Design review of a minibinder against a Rhizobium MafI family immunity protein

The starting design is a 94-residue minibinder that lays two strands, nearby loops and the start of its first helix against an acidic, largely helical surface of a MafI family immunity protein from Rhizobium. All structures and binding changes described here are computed predictions, not laboratory observations.

Target sequence, possibly one domain of the protein: MDIENRLTELIRDFGRRLPDECIREYVSLAEHNECAVALENLCTQLYEYDVVPTPGELIVIQELSDGLHQERETWDFLGRADL

Starting binder sequence: QYEILLNGRRTRDEDGRYVYTITVLARDADGNILPNRVGSARVFRVSVPKGSMRRLVKVLSRRSLEEPTVEELEAVAEAALDRVEAEAAAEAAQ

The binder's first strand crosses target Glu40, Asn41 and Thr44, while the backbone leading into its first helix hydrogen-bonds to target Gln45 and Glu48. Salt bridges flank these contacts.

The first variant is R9H/R10M/R37G. On the first strand, Arg9 pairs with target Glu40 and Arg10 touches target Thr44, Tyr47 and Phe77; in a loop, Arg37 pairs with target Glu34. The result is a predicted loss, with no reliable placement of the binder. Removing so much positive charge may hurt against an acidic surface, though no single substitution can be blamed.

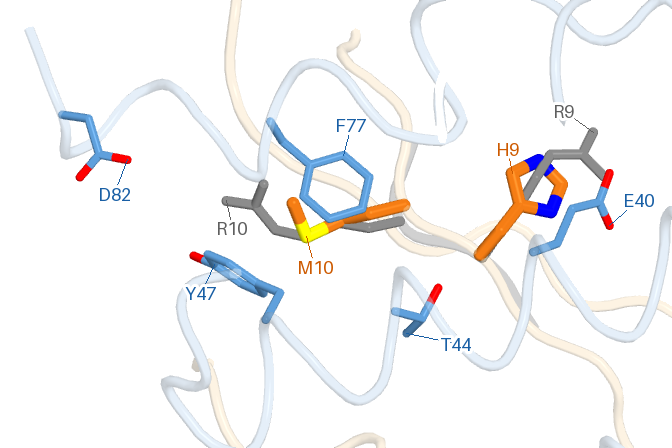
R10M and R9H near target Glu40, Thr44, Tyr47 and Phe77, with old side chains in gray, new ones in orange and target residues in blue. Throughout, dashed lines are the polar contacts of just the one model drawn; the text goes by what most predictions agree on, which may be fewer bonds.

D30Q alters a loop residue whose backbone hydrogen-bonds to target His32. Predicted affinity is essentially unchanged, so the starting design remains the current lead. Gln30 only grazes the histidine, but binder Gly31 takes over the bond, which may compensate.

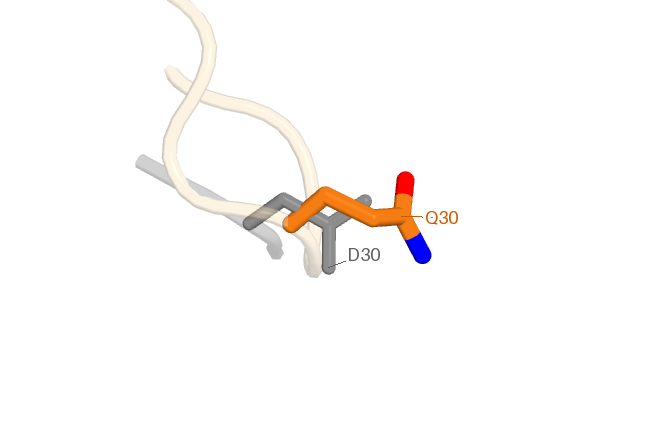
D30Q, with no target residue near enough to draw.

R37M/K50L/R55K replaces Arg37, paired with target Glu34; the loop residue Lys50, which lies against target Tyr47 and pairs with Asp50; and Arg55, whose helical backbone bonds to target Gln45. The combination is predicted to diminish binding. No dependable complex emerges, so the missing salt bridges are only a plausible cause.

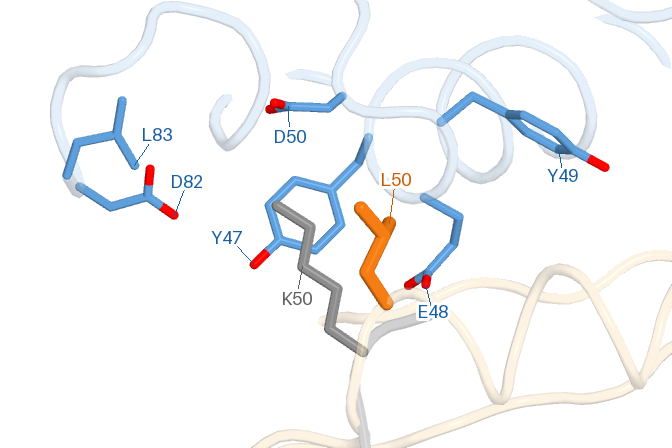
K50L beside target Tyr47, Glu48, Asp50 and Asp82.

R10L changes only Arg10, which hydrogen-bonds to target Thr44 and Tyr47 and rests against the rings of Tyr47 and Phe77. Predicted binding holds level, and the substitution is not kept. Leucine loses the hydrogen bonds but retains the ring contacts, suggesting that nonpolar packing supplies much of this position's value.

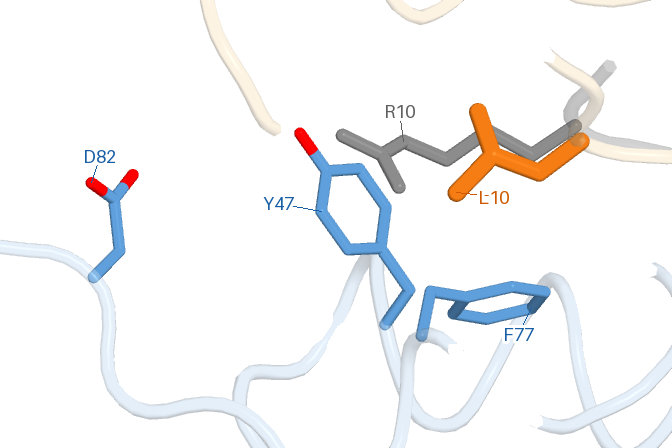
R10L with target Tyr47, Phe77 and Asp82.

G8A adds a methyl group to the first strand, where Gly8 makes backbone hydrogen bonds to target Asn41 and Thr44. The predicted gain is large, and this variant becomes the current lead. Ala8 makes the same bonds, so the contacts do not explain the gain. Alanine may stiffen the strand or fill a small gap.

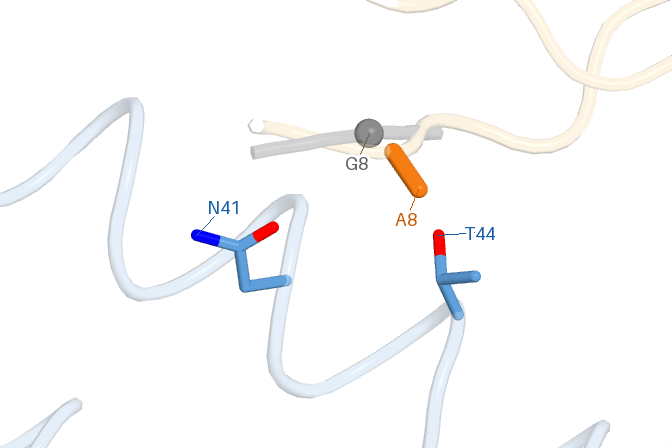
G8A next to target Asn41 and Thr44.

V57R falls in the first helix, where the current lead's valine touches target Glu21 and Cys22. It is predicted to boost binding and is carried forward. Arg57 keeps that packing, bonds to the backbone of target Glu21 and forms a salt bridge with Glu25. A positive charge appears to suit this acidic patch, even though binder Arg9 and Arg27 lose salt bridges.

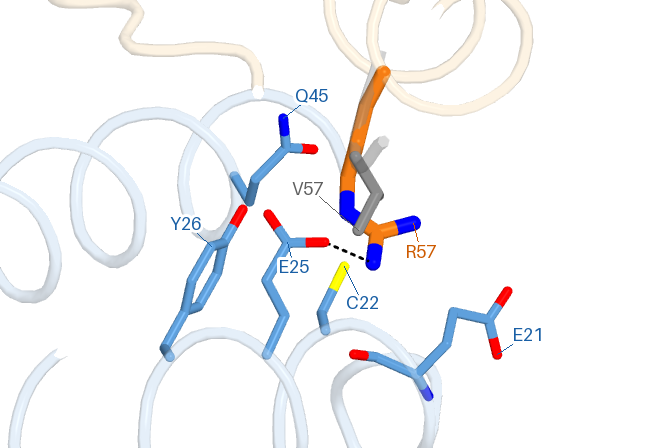
V57R among target Glu21, Cys22, Glu25 and Tyr26.

A8L enlarges the alanine whose backbone bonds to target Asn41 and Thr44. Predicted affinity is far lower, and the binder cannot be placed with confidence. Leucine is probably too bulky where the strand runs so close to the target helix.

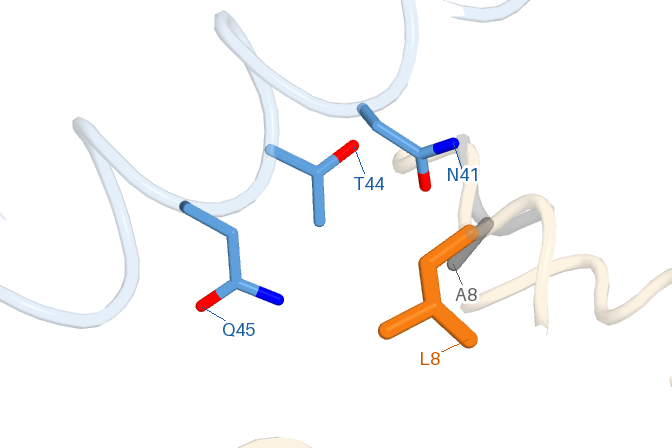
A8L with target Asn41, Thr44 and Gln45.

L6S/A8S/R54N changes residues that bond through their backbones: Leu6 to target Asn41, Ala8 to target Asn41 and Thr44, and the helix residue Arg54 to target Glu48. Arg54 also touches target Tyr49. A large predicted loss follows. Ser8 adds a hydrogen bond to target Thr44 and Asn54 one to target Gln45, but the backbone bonds from binder positions 6 and 54 disappear, as does that from binder Met53 to target Gln45. The new side-chain bonds may be poor replacements for them.

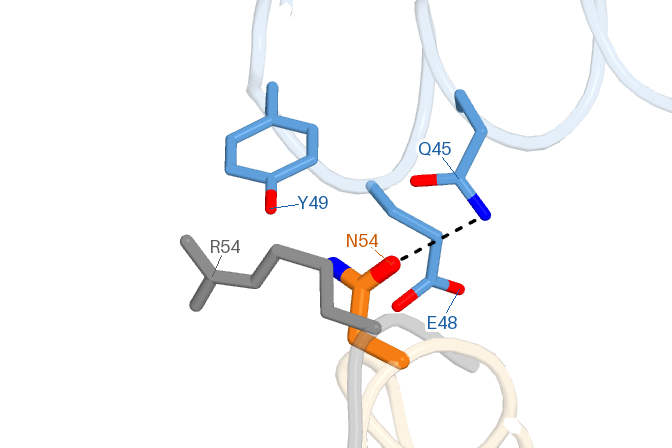
R54N near target Gln45, Glu48 and Tyr49.

N7Y puts an aromatic ring on the first strand, where Asn7 touches target Val37. It is predicted to diminish binding sharply. Tyr7 reaches target Glu25, Leu29, Val37 and Asn41 and hydrogen-bonds to the glutamate, yet binder Leu6 loses its backbone bond to target Asn41. The ring may win its contacts by displacing the strand.

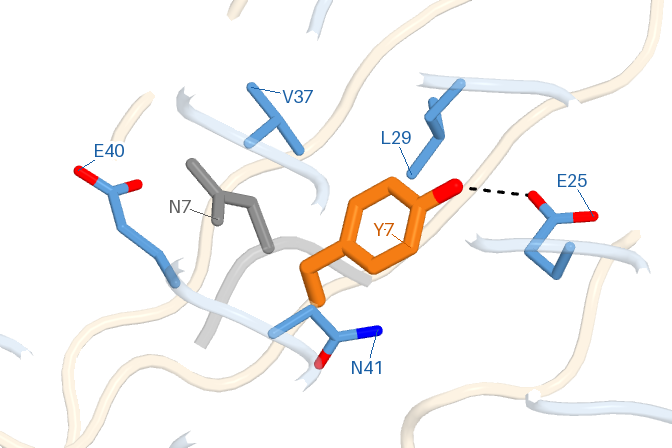
N7Y among target Glu25, Leu29, Val37 and Asn41.

A8G restores glycine in place of the alanine bonded to target Asn41 and Thr44. The predicted loss is large, and no trustworthy complex results. This supports the view that binder position 8 needs a small side chain, with glycine perhaps too flexible and leucine too big.

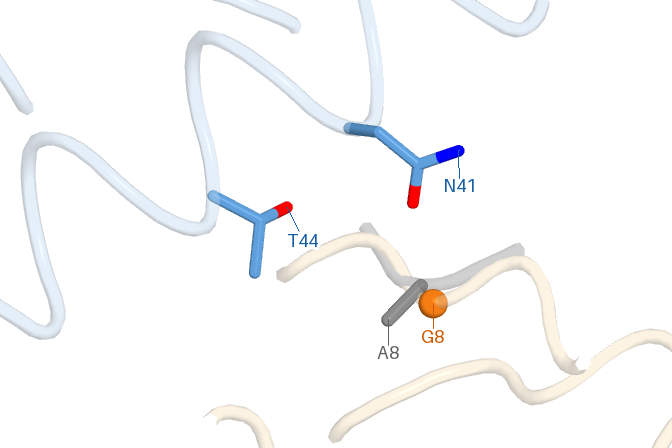
A8G beside target Asn41 and Thr44.

R12M/Y18R/T69S replaces Arg12, which grazes target Glu73 from the first strand; Tyr18, which rests on target Phe77 from the second; and Thr69, a loop residue without lasting target contact. Predicted affinity is higher, making this the current lead. Arg18 lies against target Tyr47 and hydrogen-bonds to it, while Met12 and Ser69 make no stable contact. That bond could contribute, but the substitutions are not tested separately.

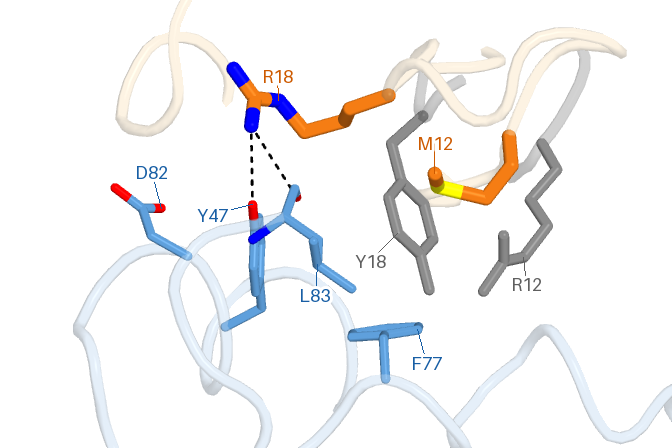
Y18R and R12M with target Tyr47, Phe77, Asp82 and Leu83.

E3R reverses the charge of a first-strand residue that does not consistently touch the target. Predicted binding stays about the same, and the current lead stands. Arg3 finds no regular partner either, suggesting that extra positive charge alone does little here.

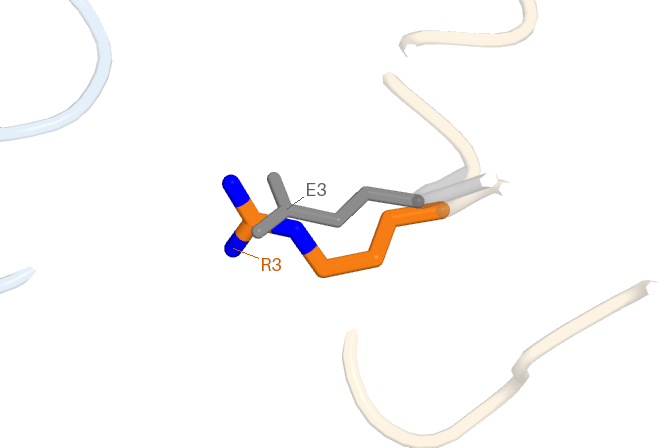
E3R, with no target residue within drawing distance.

In N7L/S52N/R54L, the outgoing Asn7 now hydrogen-bonds to target Asn41, while Ser52 and Arg54 offer backbone bonds from the start of the helix to target Glu48. Predicted affinity is much lower. Leu7 packs against target Asn41, Leu54 against target Glu48 and Tyr49, and Asn52 hardly reaches the glutamate. Nonpolar contact seems not to repay the lost hydrogen bonds, though each substitution's share is unknown.

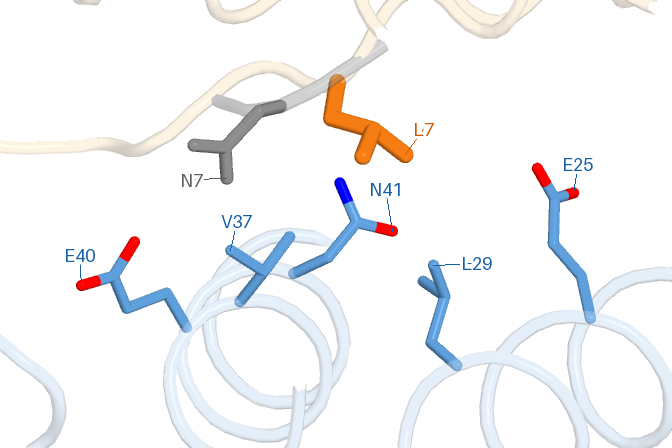
N7L near target Val37, Glu40 and Asn41.

Y20F removes the hydroxyl from a second-strand tyrosine that touches and hydrogen-bonds to target Glu48. This brings a large predicted loss. Phe20 contacts target Thr44 instead, and binder Lys50 loses its bond to the backbone of target Tyr47. In this sequence, the hydroxyl may hold the ring in position.

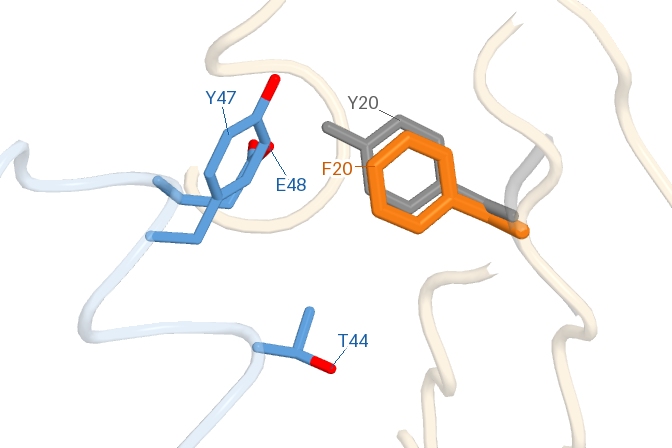
Y20F with target Thr44, Tyr47 and Glu48.

L6A/V19I/K50R/M53W spans the interface. Leu6 bonds to target Asn41, Val19 on the second strand has no regular partner, Lys50 engages target Tyr47, Glu48, Asp50 and Asp82, and Met53 contacts target Thr44, Gln45 and Glu48. The variant is predicted to diminish binding greatly and yields no credible placement. Crowding by tryptophan or disruption of the lysine's contacts could be responsible.

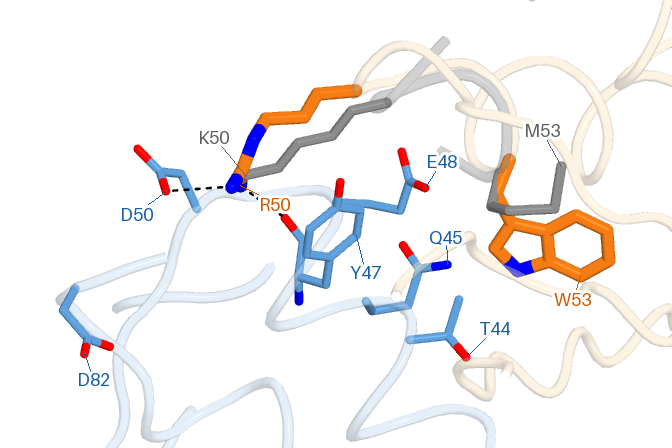
K50R and M53W near target Thr44, Tyr47, Glu48, Asp50 and Asp82.

L5A/D15N/Y20F/V48L changes Leu5, which touches target Glu25 from the first strand, and Tyr20, bonded to target Glu48. Neither Asp15, in a loop, nor Val48, on the third strand, has a lasting target contact. The outcome is a predicted gain, and all four substitutions enter the current lead. Ala5 only brushes target Glu25, Phe20 packs against target Tyr47 and Glu48, and binder Asn7 and Arg10 gain bonds to target Glu40 and Thr44, respectively. Since Y20F alone fares badly, its companions presumably change how the ring is seated, but which of them matters is unresolved.

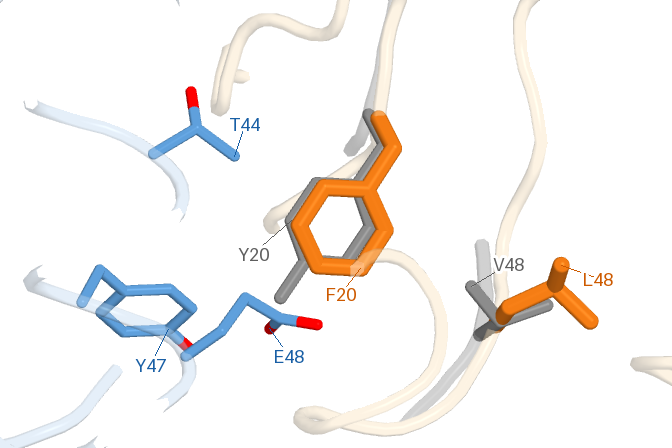
Y20F and V48L with target Thr44, Tyr47 and Glu48.

F20L swaps the ring lying against target Tyr47 and Glu48 for a branched side chain. Predicted affinity is far lower, and the binding geometry becomes uncertain. The site may need the broad, flat surface that tyrosine and phenylalanine share.

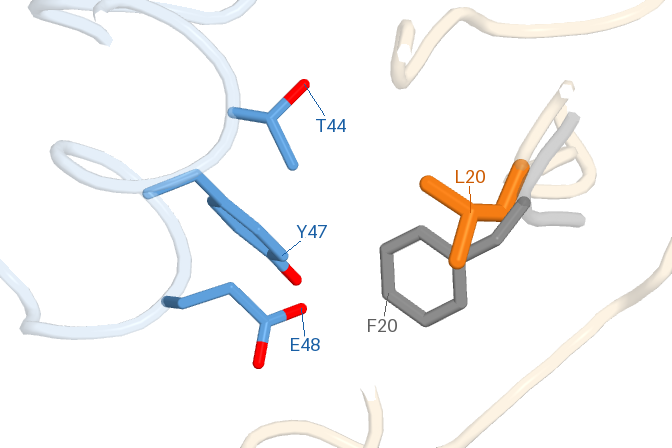
F20L beside target Thr44, Tyr47 and Glu48.

R18M/R27P/I33F/K50R replaces Arg18, bonded to target Tyr47; Arg27, touching target Ser28 and Leu29 from the second strand; the loop residue Ile33, against target Leu29 and Glu34; and Lys50, paired with target Asp50 and Asp82. The predicted loss is large, with no reliable complex to inspect. Proline could disrupt the strand, but any of the substitutions may contribute.

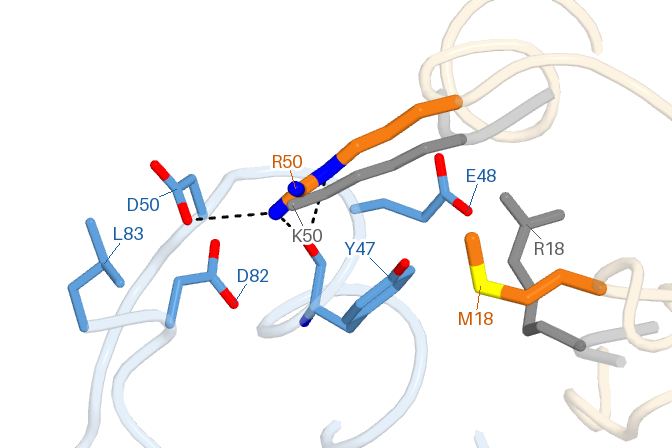
K50R and R18M near target Tyr47, Glu48, Asp50 and Asp82.

The best design overall is L5A/G8A/R12M/D15N/Y18R/Y20F/V48L/V57R/T69S, with a confidently modelled interface and a large predicted gain over the start.

Final binder sequence: QYEIALNARRTMDENGRRVFTITVLARDADGNILPNRVGSARVFRVSLPKGSMRRLRKVLSRRSLEEPSVEELEAVAEAALDRVEAEAAAEAAQ

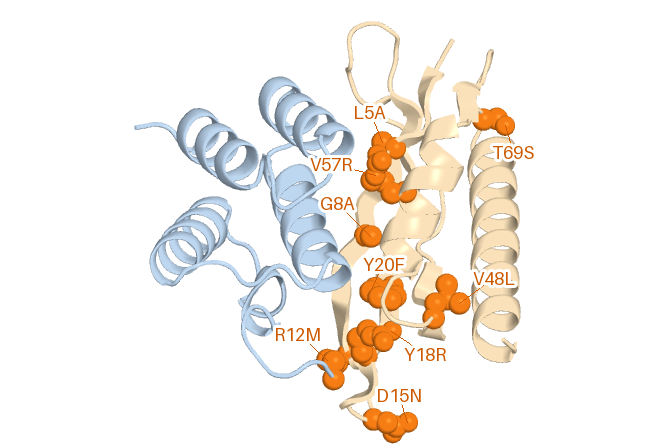
The final complex, with the target in pale blue, the binder in pale orange and side chains that differ from the start as orange spheres.

The predictions favor a binder anchored by backbone hydrogen bonds, from positions 6, 8 and 10 to target Asn41 and Thr44, and from positions 51 to 54 to target Gln45 and Glu48. Alanine is the clearest preference, at binder position 8, and asparagine fares best of the residues tried at 7. Position 20 favors an aromatic ring, with tyrosine or phenylalanine suiting different surrounding sequences, while position 10 accepts arginine or leucine against target Tyr47 and Phe77.

Around those anchors, the predictions favor positive side chains with specific partners: Arg57 at target Glu21 and Glu25 and, on evidence from combined substitutions only, Lys50 at target Asp50 and Asp82 and Arg18 at target Tyr47. They disfavor glycine or leucine at binder position 8, tyrosine at 7, leucine at 20, and variants that gain side-chain contacts at the expense of the backbone anchors.